The surface our binder covered was a patch of beta strands, bordered by loops and the edge of a helix, on a ferrous iron transporter FeoA-like domain-containing protein. The binder was a nanobody, and I number both chains sequentially. Every structure and every effect on binding was a computational judgement drawn from a predicted interface, and nothing was measured.

Here is the target: MFITEMKEGQGGTIVSVLGGRMAVKRLADLGLTPGTQFKVLRKIRPYGPIEIEARGSNIVLGRGIALKIQIETK

And here is the starting nanobody: QVQLQESGGGLVQPGGSLRLSCAASGFTSSINVMRWYRQAPGEEREFVAFIILSSGRINYADSVKGRFTISRDNGKNTLYLQMNSLKPEDTAVYFCVAGDSNFRESWGQGTQVTVSS

This is the structural model for those sequences.
Amino acid sequence: MFITEMKEGQGGTIVSVLGGRMAVKRLADLGLTPGTQFKVLRKIRPYGPIEIEARGSNIVLGRGIALKIQIETK
Amino acid sequence: QVQLQESGGGLVQPGGSLRLSCAASGFTSSINVMRWYRQAPGEEREFVAFIILSSGRINYADSVKGRFTISRDNGKNTLYLQMNSLKPEDTAVYFCVAGDSNFRESWGQGTQVTVSS
Repeated sequence: MFITEMKEGQGGTIVSVLGGRMAVKRLADLGLTPGTQFKVLRKIRPYGPIEIEARGSNIVLGRGIALKIQIETK
Repeated sequence: QVQLQESGGGLVQPGGSLRLSCAASGFTSSINVMRWYRQAPGEEREFVAFIILSSGRINYADSVKGRFTISRDNGKNTLYLQMNSLKPEDTAVYFCVAGDSNFRESWGQGTQVTVSS
């Protein structure tokens, strides 16, 4: 399941990051690594950015990077 | 809230094995996920492995797949990392990390693993 398939208010855990070393590095710099827990705060529009809360911060993920994040829902 | 203590690090030759342990204490019933990270000198921390406690889901970094195995002992609140076929590139300080139901993280102090002939 990808993070883009989650609903607002749902929590989950990052399982893997697709897209190779660059995508892994970009997300790691935001504190988003495999095993990180998060909650979906907002989905502004269909196929648009996703705002999450993780590690005490709010992070806005563009759709391109969000499509690379596999998750397990809680 | 949760305290973590790593152990089992040391000096080994290439091709050798080590088993790391992480003993959890405090509010251990609130732990949802446990992870191993490592940091080599002059490098950023790198994800190694995780286990989601409720589902039993496990995953590994590509660099350690097939060589490392994460496991746990529910009765003793201990997380393990079995490291086989060790390489010089595995030399790092290894950290145990626990995430709780309120998304708070607890980190251990780390244990040194050195792989050198």

At the outset, the binder's CDR2 lay over the target's V15 and E72, CDR1 met G35 to Q37, and CDR3 reached Q37 to K39 and R55. Framework residues added contacts with the target's K25, T33 and P34. Each mutant was built on the best design so far, which I call the working design, and mutations always refer to the binder.

We began in CDR1 with V33F, and the predicted outcome for target engagement was a large loss. Valine had rested against the target's Q37, whereas the mutant could not be docked with confidence. A phenyl ring may simply have needed more room than there was.

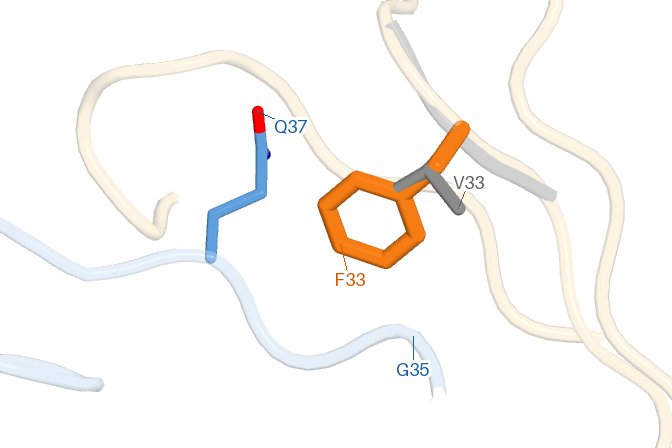
V33F laid onto the earlier pose near target G35 and Q37, with the old side chain gray, the new one orange and target residues blue. Dashes in these pictures mark polar contacts in a single prediction; a bond that most other predictions lack is treated as absent in the text.

Now a note on S55G with N59F, in CDR2: predicted affinity weakened sharply. The serine had hydrogen-bonded to the target's E72, and the asparagine to the backbone of its V15. Neither new side chain could do that, which may explain why no reliable pose emerged.

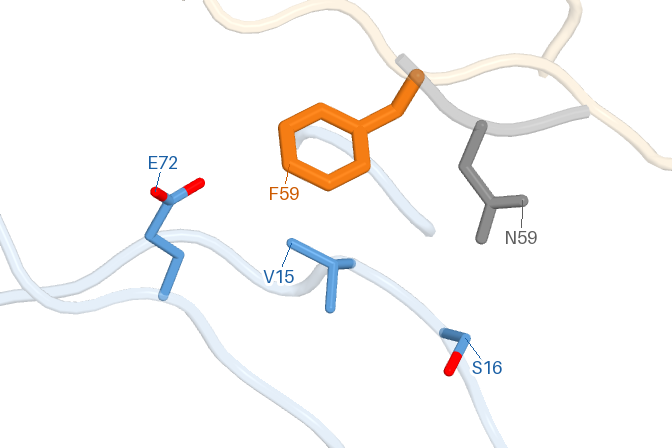
N59F beside target V15, S16 and E72.

The modelled affinity conferred by S54R in CDR2 and G99D in CDR3 trailed far behind the working design's. S54 had no lasting contact, and G99 only grazed the target's Q37. With no dependable pose to inspect, I could only suspect that aspartate crowded a spot suited to glycine.

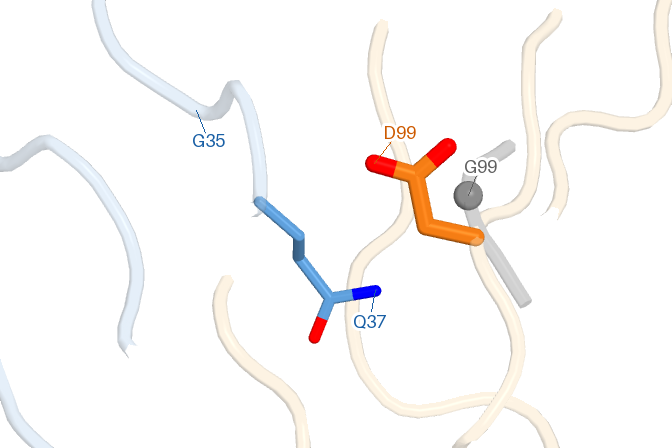
G99D near target G35 and Q37.

With S54T and S55T, the nanobody was expected to bind much worse. Threonine preserved the hydroxyl that S55 had offered the target's E72, yet the complex became uncertain. Branching at either position might have disturbed CDR2, but the contacts did not settle it.

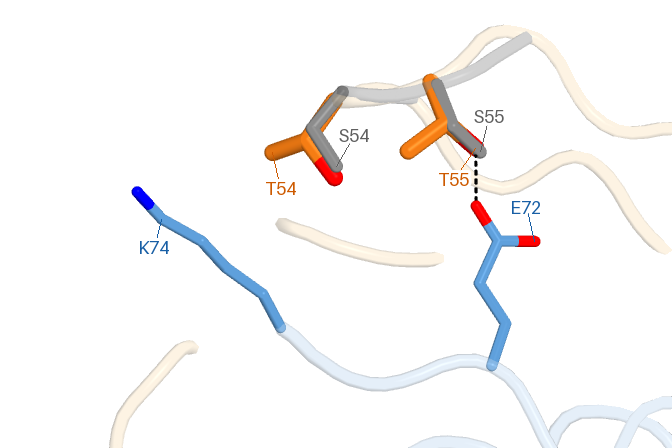
S54T and S55T with target E72 and K74.

For R35Y, in CDR1, the computed outcome was a heavy loss. Arginine had lain against the target's G35 and hydrogen-bonded to its T36. The mutant had no convincing pose, perhaps because a rigid ring could not fit where a flexible chain had.

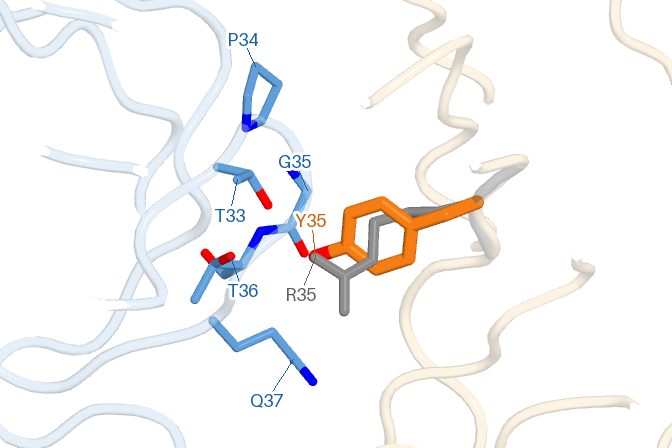
R35Y laid onto the earlier pose alongside target residues T33 to Q37.

F50Y with I52S, both in CDR2, left predicted affinity about where it was. Tyrosine covered the target's V15, P34 and G35 just as phenylalanine had. Serine traded isoleucine's packing against target T13 and E72 for a hydrogen bond to E72, and the binder's F47 picked up target T33. These exchanges seemed to balance, and we kept the starting design.

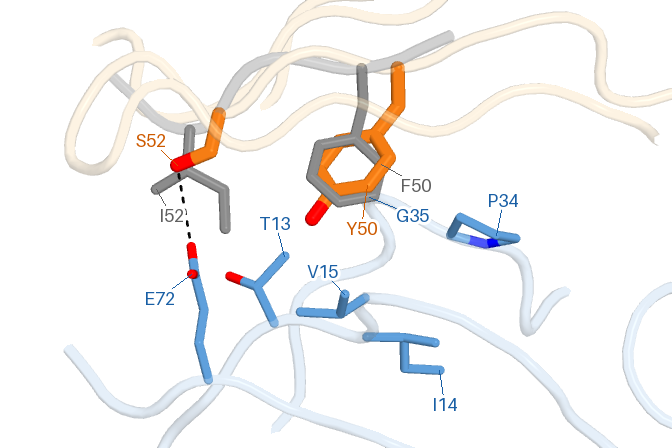
F50Y and I52S among target T13, V15, P34, G35 and E72.

The affinity predicted for S54G with E105S fell far short of the working design's. Position 54 had no steady partner to lose, but E105, in CDR3, had formed a salt bridge with the target's R55. Removing that charge was a plausible reason the pose became unreliable, though glycine might also have loosened CDR2.

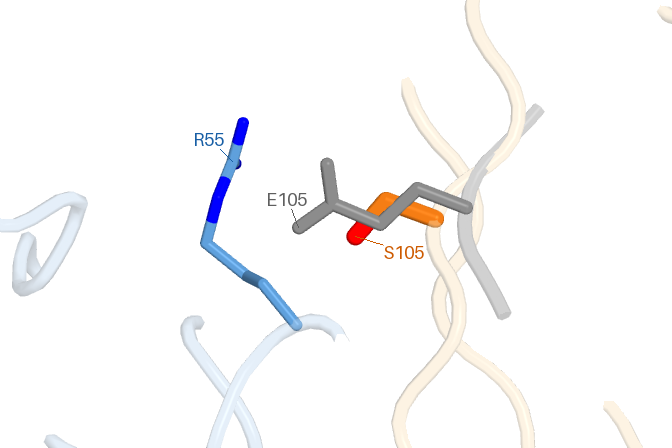
E105S and target R55.

Given S54R and F103Y, the nanobody was predicted to bind better. R54, like the serine before it, found no steady contact. In CDR3, tyrosine retained phenylalanine's contacts with the target's Q37, F38 and K39, and also leaned against its K74 and hydrogen-bonded to it. That made the added hydroxyl an attractive explanation, although it was not tested alone. This became the working design, and R54's presence in it cast more suspicion on G99D in the earlier pair.

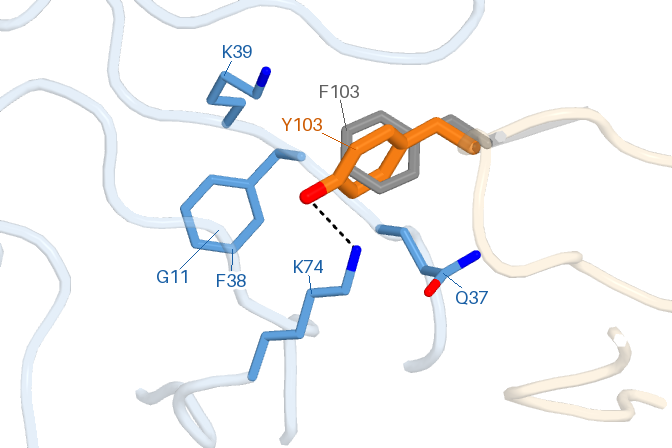
F103Y with target Q37, F38, K39 and K74.

The modelled outcome of S55K with Y103K was a steep loss. These replaced the serine bonded to the target's E72 and the ring spanning its Q37 to K39 and K74, and no trustworthy pose remained. Lysine at 103 would have faced the target's own K39 and K74, so repulsion may have contributed.

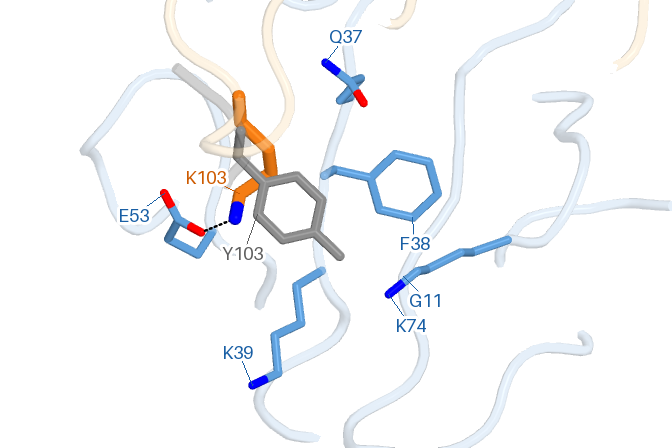
Y103K near target Q37, K39, E53 and K74.

As for G99N with Y103F, predicted affinity dropped a long way, and the binder's placement was uncertain. Phenylalanine could not keep tyrosine's hydrogen bond to the target's K74, but it had been accommodated in the starting design. I therefore suspected the asparagine, which put a side chain where glycine had skimmed target Q37.

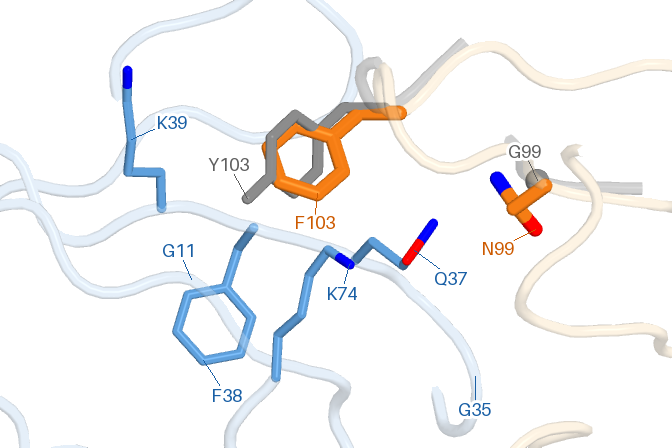
G99N and Y103F near target G35, Q37, K39 and K74.

The computed affinity conferred by M34E, in CDR1, exceeded that of the working design. Neither methionine nor glutamate made steady contact with the target, so the contacts did not explain the gain. This position usually points into a nanobody's core, where a charge deserves caution, but the mutation was carried forward.

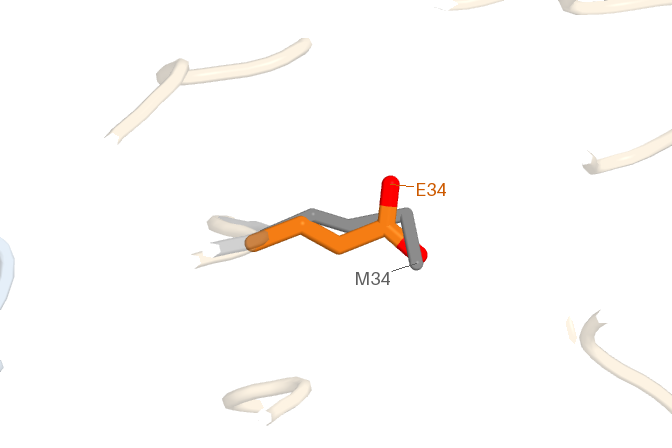
M34E, with no target residue close enough to be drawn.

Once R35S and Y103M were made, the nanobody was expected to bind better. Serine gave up arginine's hydrogen bond to the target's T36 and only brushed its G35. Tyrosine had by then been contacting just target Q37 and K39, while methionine reached F38 and E53 as well, perhaps because its flexible chain followed the surface more closely. The binder's framework Y37 also gained a hydrogen bond to target R55. Both mutations joined the working design, with the credit undivided.

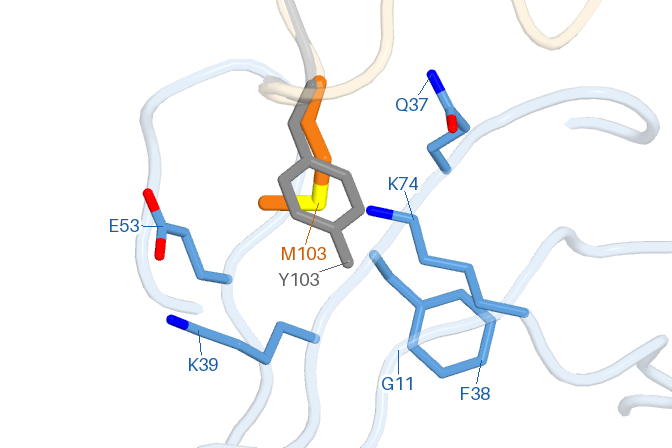
Y103M among target Q37, F38, K39 and E53.

For G99P with D100F, in CDR3, the predicted outcome was a large loss, with no credible pose. G99 had sat at the edge of the target's Q37, and D100 had hydrogen-bonded to that residue through its own backbone. Phenylalanine could make such a bond in principle, so I inferred that proline's rigidity or the new bulk had reshaped the loop.

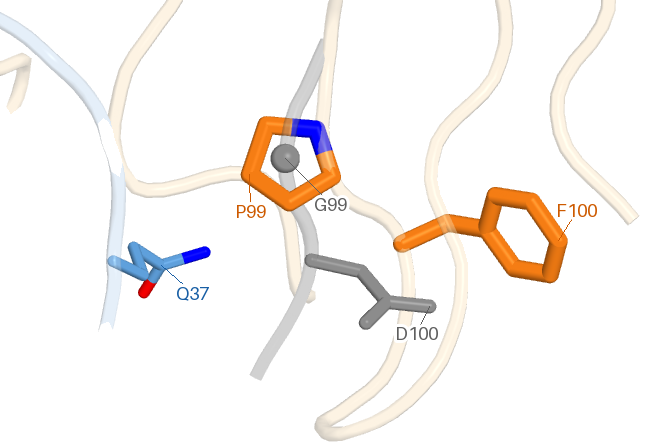
G99P and D100F laid onto the earlier pose beside target Q37.

A note on E105Y: it greatly weakened modelled affinity. Glutamate had nestled against the target's R55 and paired with its charge, and with tyrosine the complex could not be placed reliably. This single mutation strengthened the case that position 105 needed an acid.

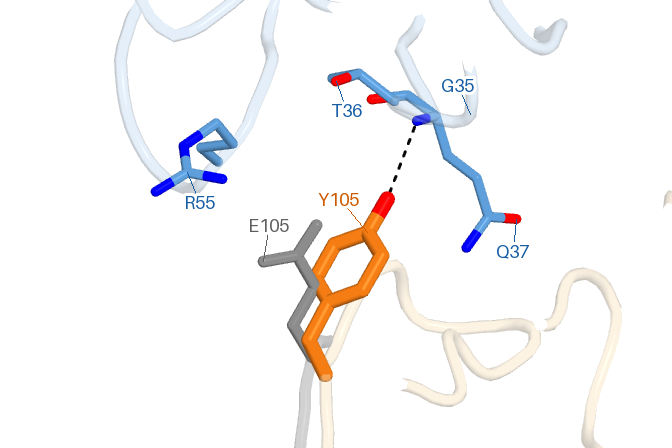
E105Y near target T36, Q37 and R55.

The affinity predicted for F50Y on its own lagged far behind the working design's. Tyrosine still covered the target's V15, P34 and G35, and added a hydrogen bond to the V15 backbone. However, the pose shifted, separating the binder's V33 from target G35 and its I52 from target E72. The earlier tolerance of tyrosine may have depended on the smaller serine at 52, although other positions differed too.

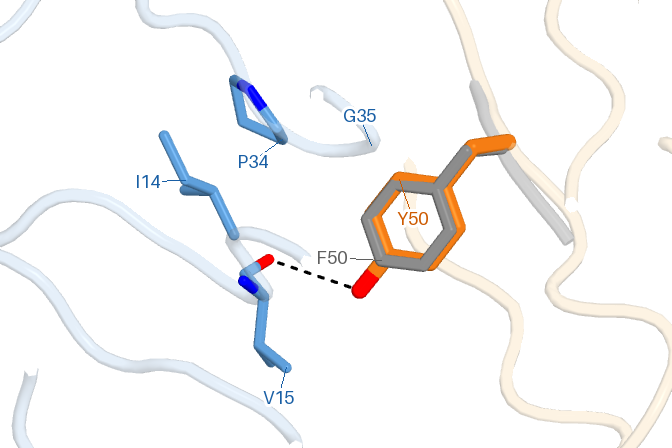
F50Y with target I14, V15, P34 and G35.

With N32D and S35R in CDR1, the nanobody was predicted to bind better. Position 32 exchanged a hydrogen bond to the target's Q37 for a salt bridge with its K74. The restored arginine again lay against target G35 and hydrogen-bonded to T36. The binder's Y37 lost its bond to target R55 but settled against T33, while the binder's V33 left target G35. The new charge pair and the recovered bond could both have helped, and this became the working design.

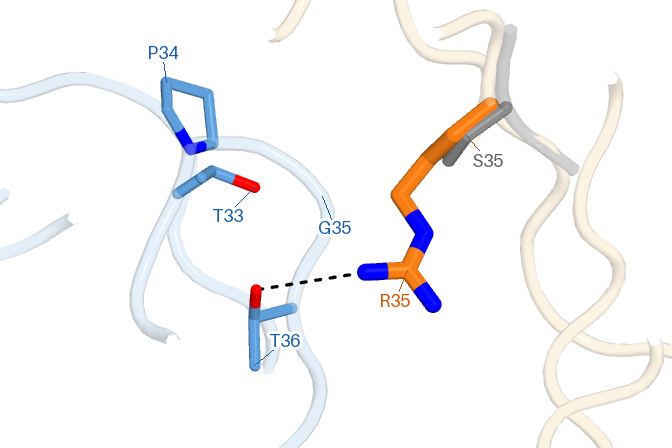
S35R alongside target T33, P34, G35 and T36.

The computed outcome of F50L with G99P was a major loss. Leucine held the target's V15 and P34 but missed G35. Proline pressed against target Q37, and the backbone hydrogen bonds from the binder's D100 to Q37 and from its S101 to target K74 disappeared, suggesting a distorted CDR3. The binder's F47 also lost target T33. New bonds from binder D32 to target Q37 and from binder Y37 to the target's P34 backbone apparently could not compensate.

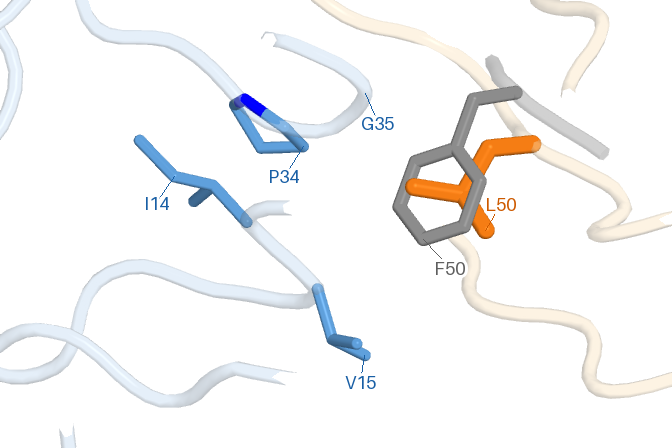
F50L near target I14, V15, P34 and G35.

R54Y with S101L weakened predicted affinity severely. Tyrosine lay against the target's K74, where arginine had only grazed T73 and K74, but leucine lost serine's backbone hydrogen bond to that lysine. The binder's V33 regained target G35, while its Y37 and F47 came away from target T33 and its E44 lost a salt bridge with target K25. Added bulk on one side may have tipped the framework away on the other.

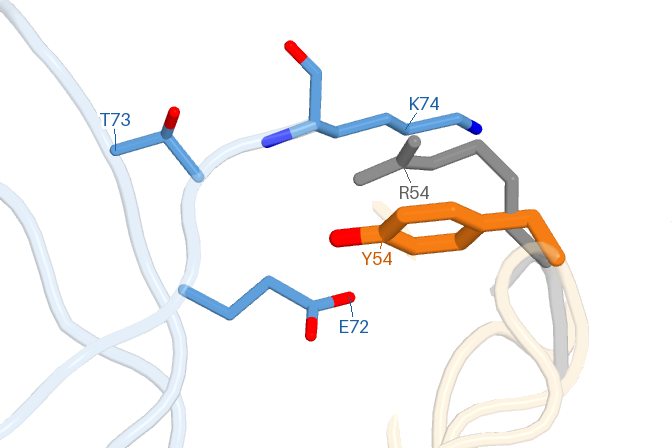
R54Y beside target E72, T73 and K74.

The modelled affinity conferred by R54T with S55N was far below the working design's. Asparagine preserved the hydrogen bond to the target's E72, while threonine lost arginine's faint touch on target T73 and K74. The binder's I52 no longer met target E72, nor its Y37 target T33 as closely. These modest changes only partly explained so large a drop.

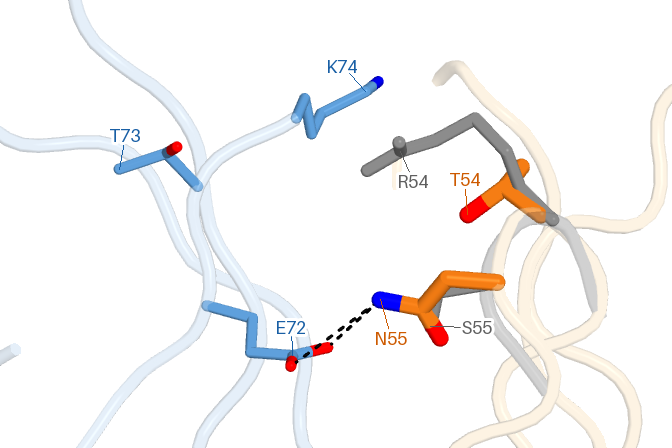
R54T and S55N with target E72, T73 and K74.

The best design overall was therefore the one reached with N32D and S35R. It differed from the start by N32D, M34E, S54R and F103M, had a confidently modelled interface, and was predicted to bind far better.

Here is its sequence: QVQLQESGGGLVQPGGSLRLSCAASGFTSSIDVERWYRQAPGEEREFVAFIILRSGRINYADSVKGRFTISRDNGKNTLYLQMNSLKPEDTAVYFCVAGDSNMRESWGQGTQVTVSS

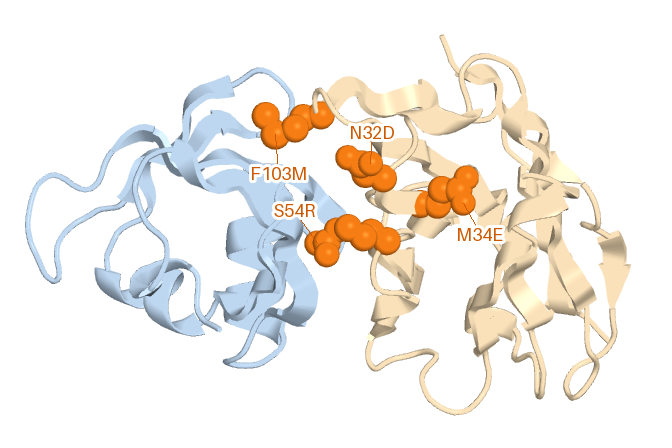
The final complex, with the target pale blue, the binder pale orange and side chains that differ from the start as orange spheres.

So what did this target want? The predictions favored a nonpolar center, with the binder's F47, F50 and I52 covering target T33 to G35, V15 and T13, and methionine at 103 lying along target Q37 to K39 and E53. Around it they favored complementary charges: binder D32 for target K74, E105 for target R55, R57 for target E72 and E44 for target K25, though R57 and E44 were never varied. Polar contacts completed the interface, from binder S55 to target E72, N59 to the target's V15 backbone, Y37 to target T33 and R35 to target T36, with serine also tolerated at 35. The preference for E34 remained unexplained.

The predictions also favored keeping glycine at binder position 99, probably so that the CDR3 backbone could reach target Q37 and K74. They argued against aromatic rings at 33 and 35, a lone hydroxyl added at 50, and removing the acid at 105. Every mutant that replaced G99 or S55, or put lysine at 103, also fared poorly, though each carried a second mutation that could have shared the blame.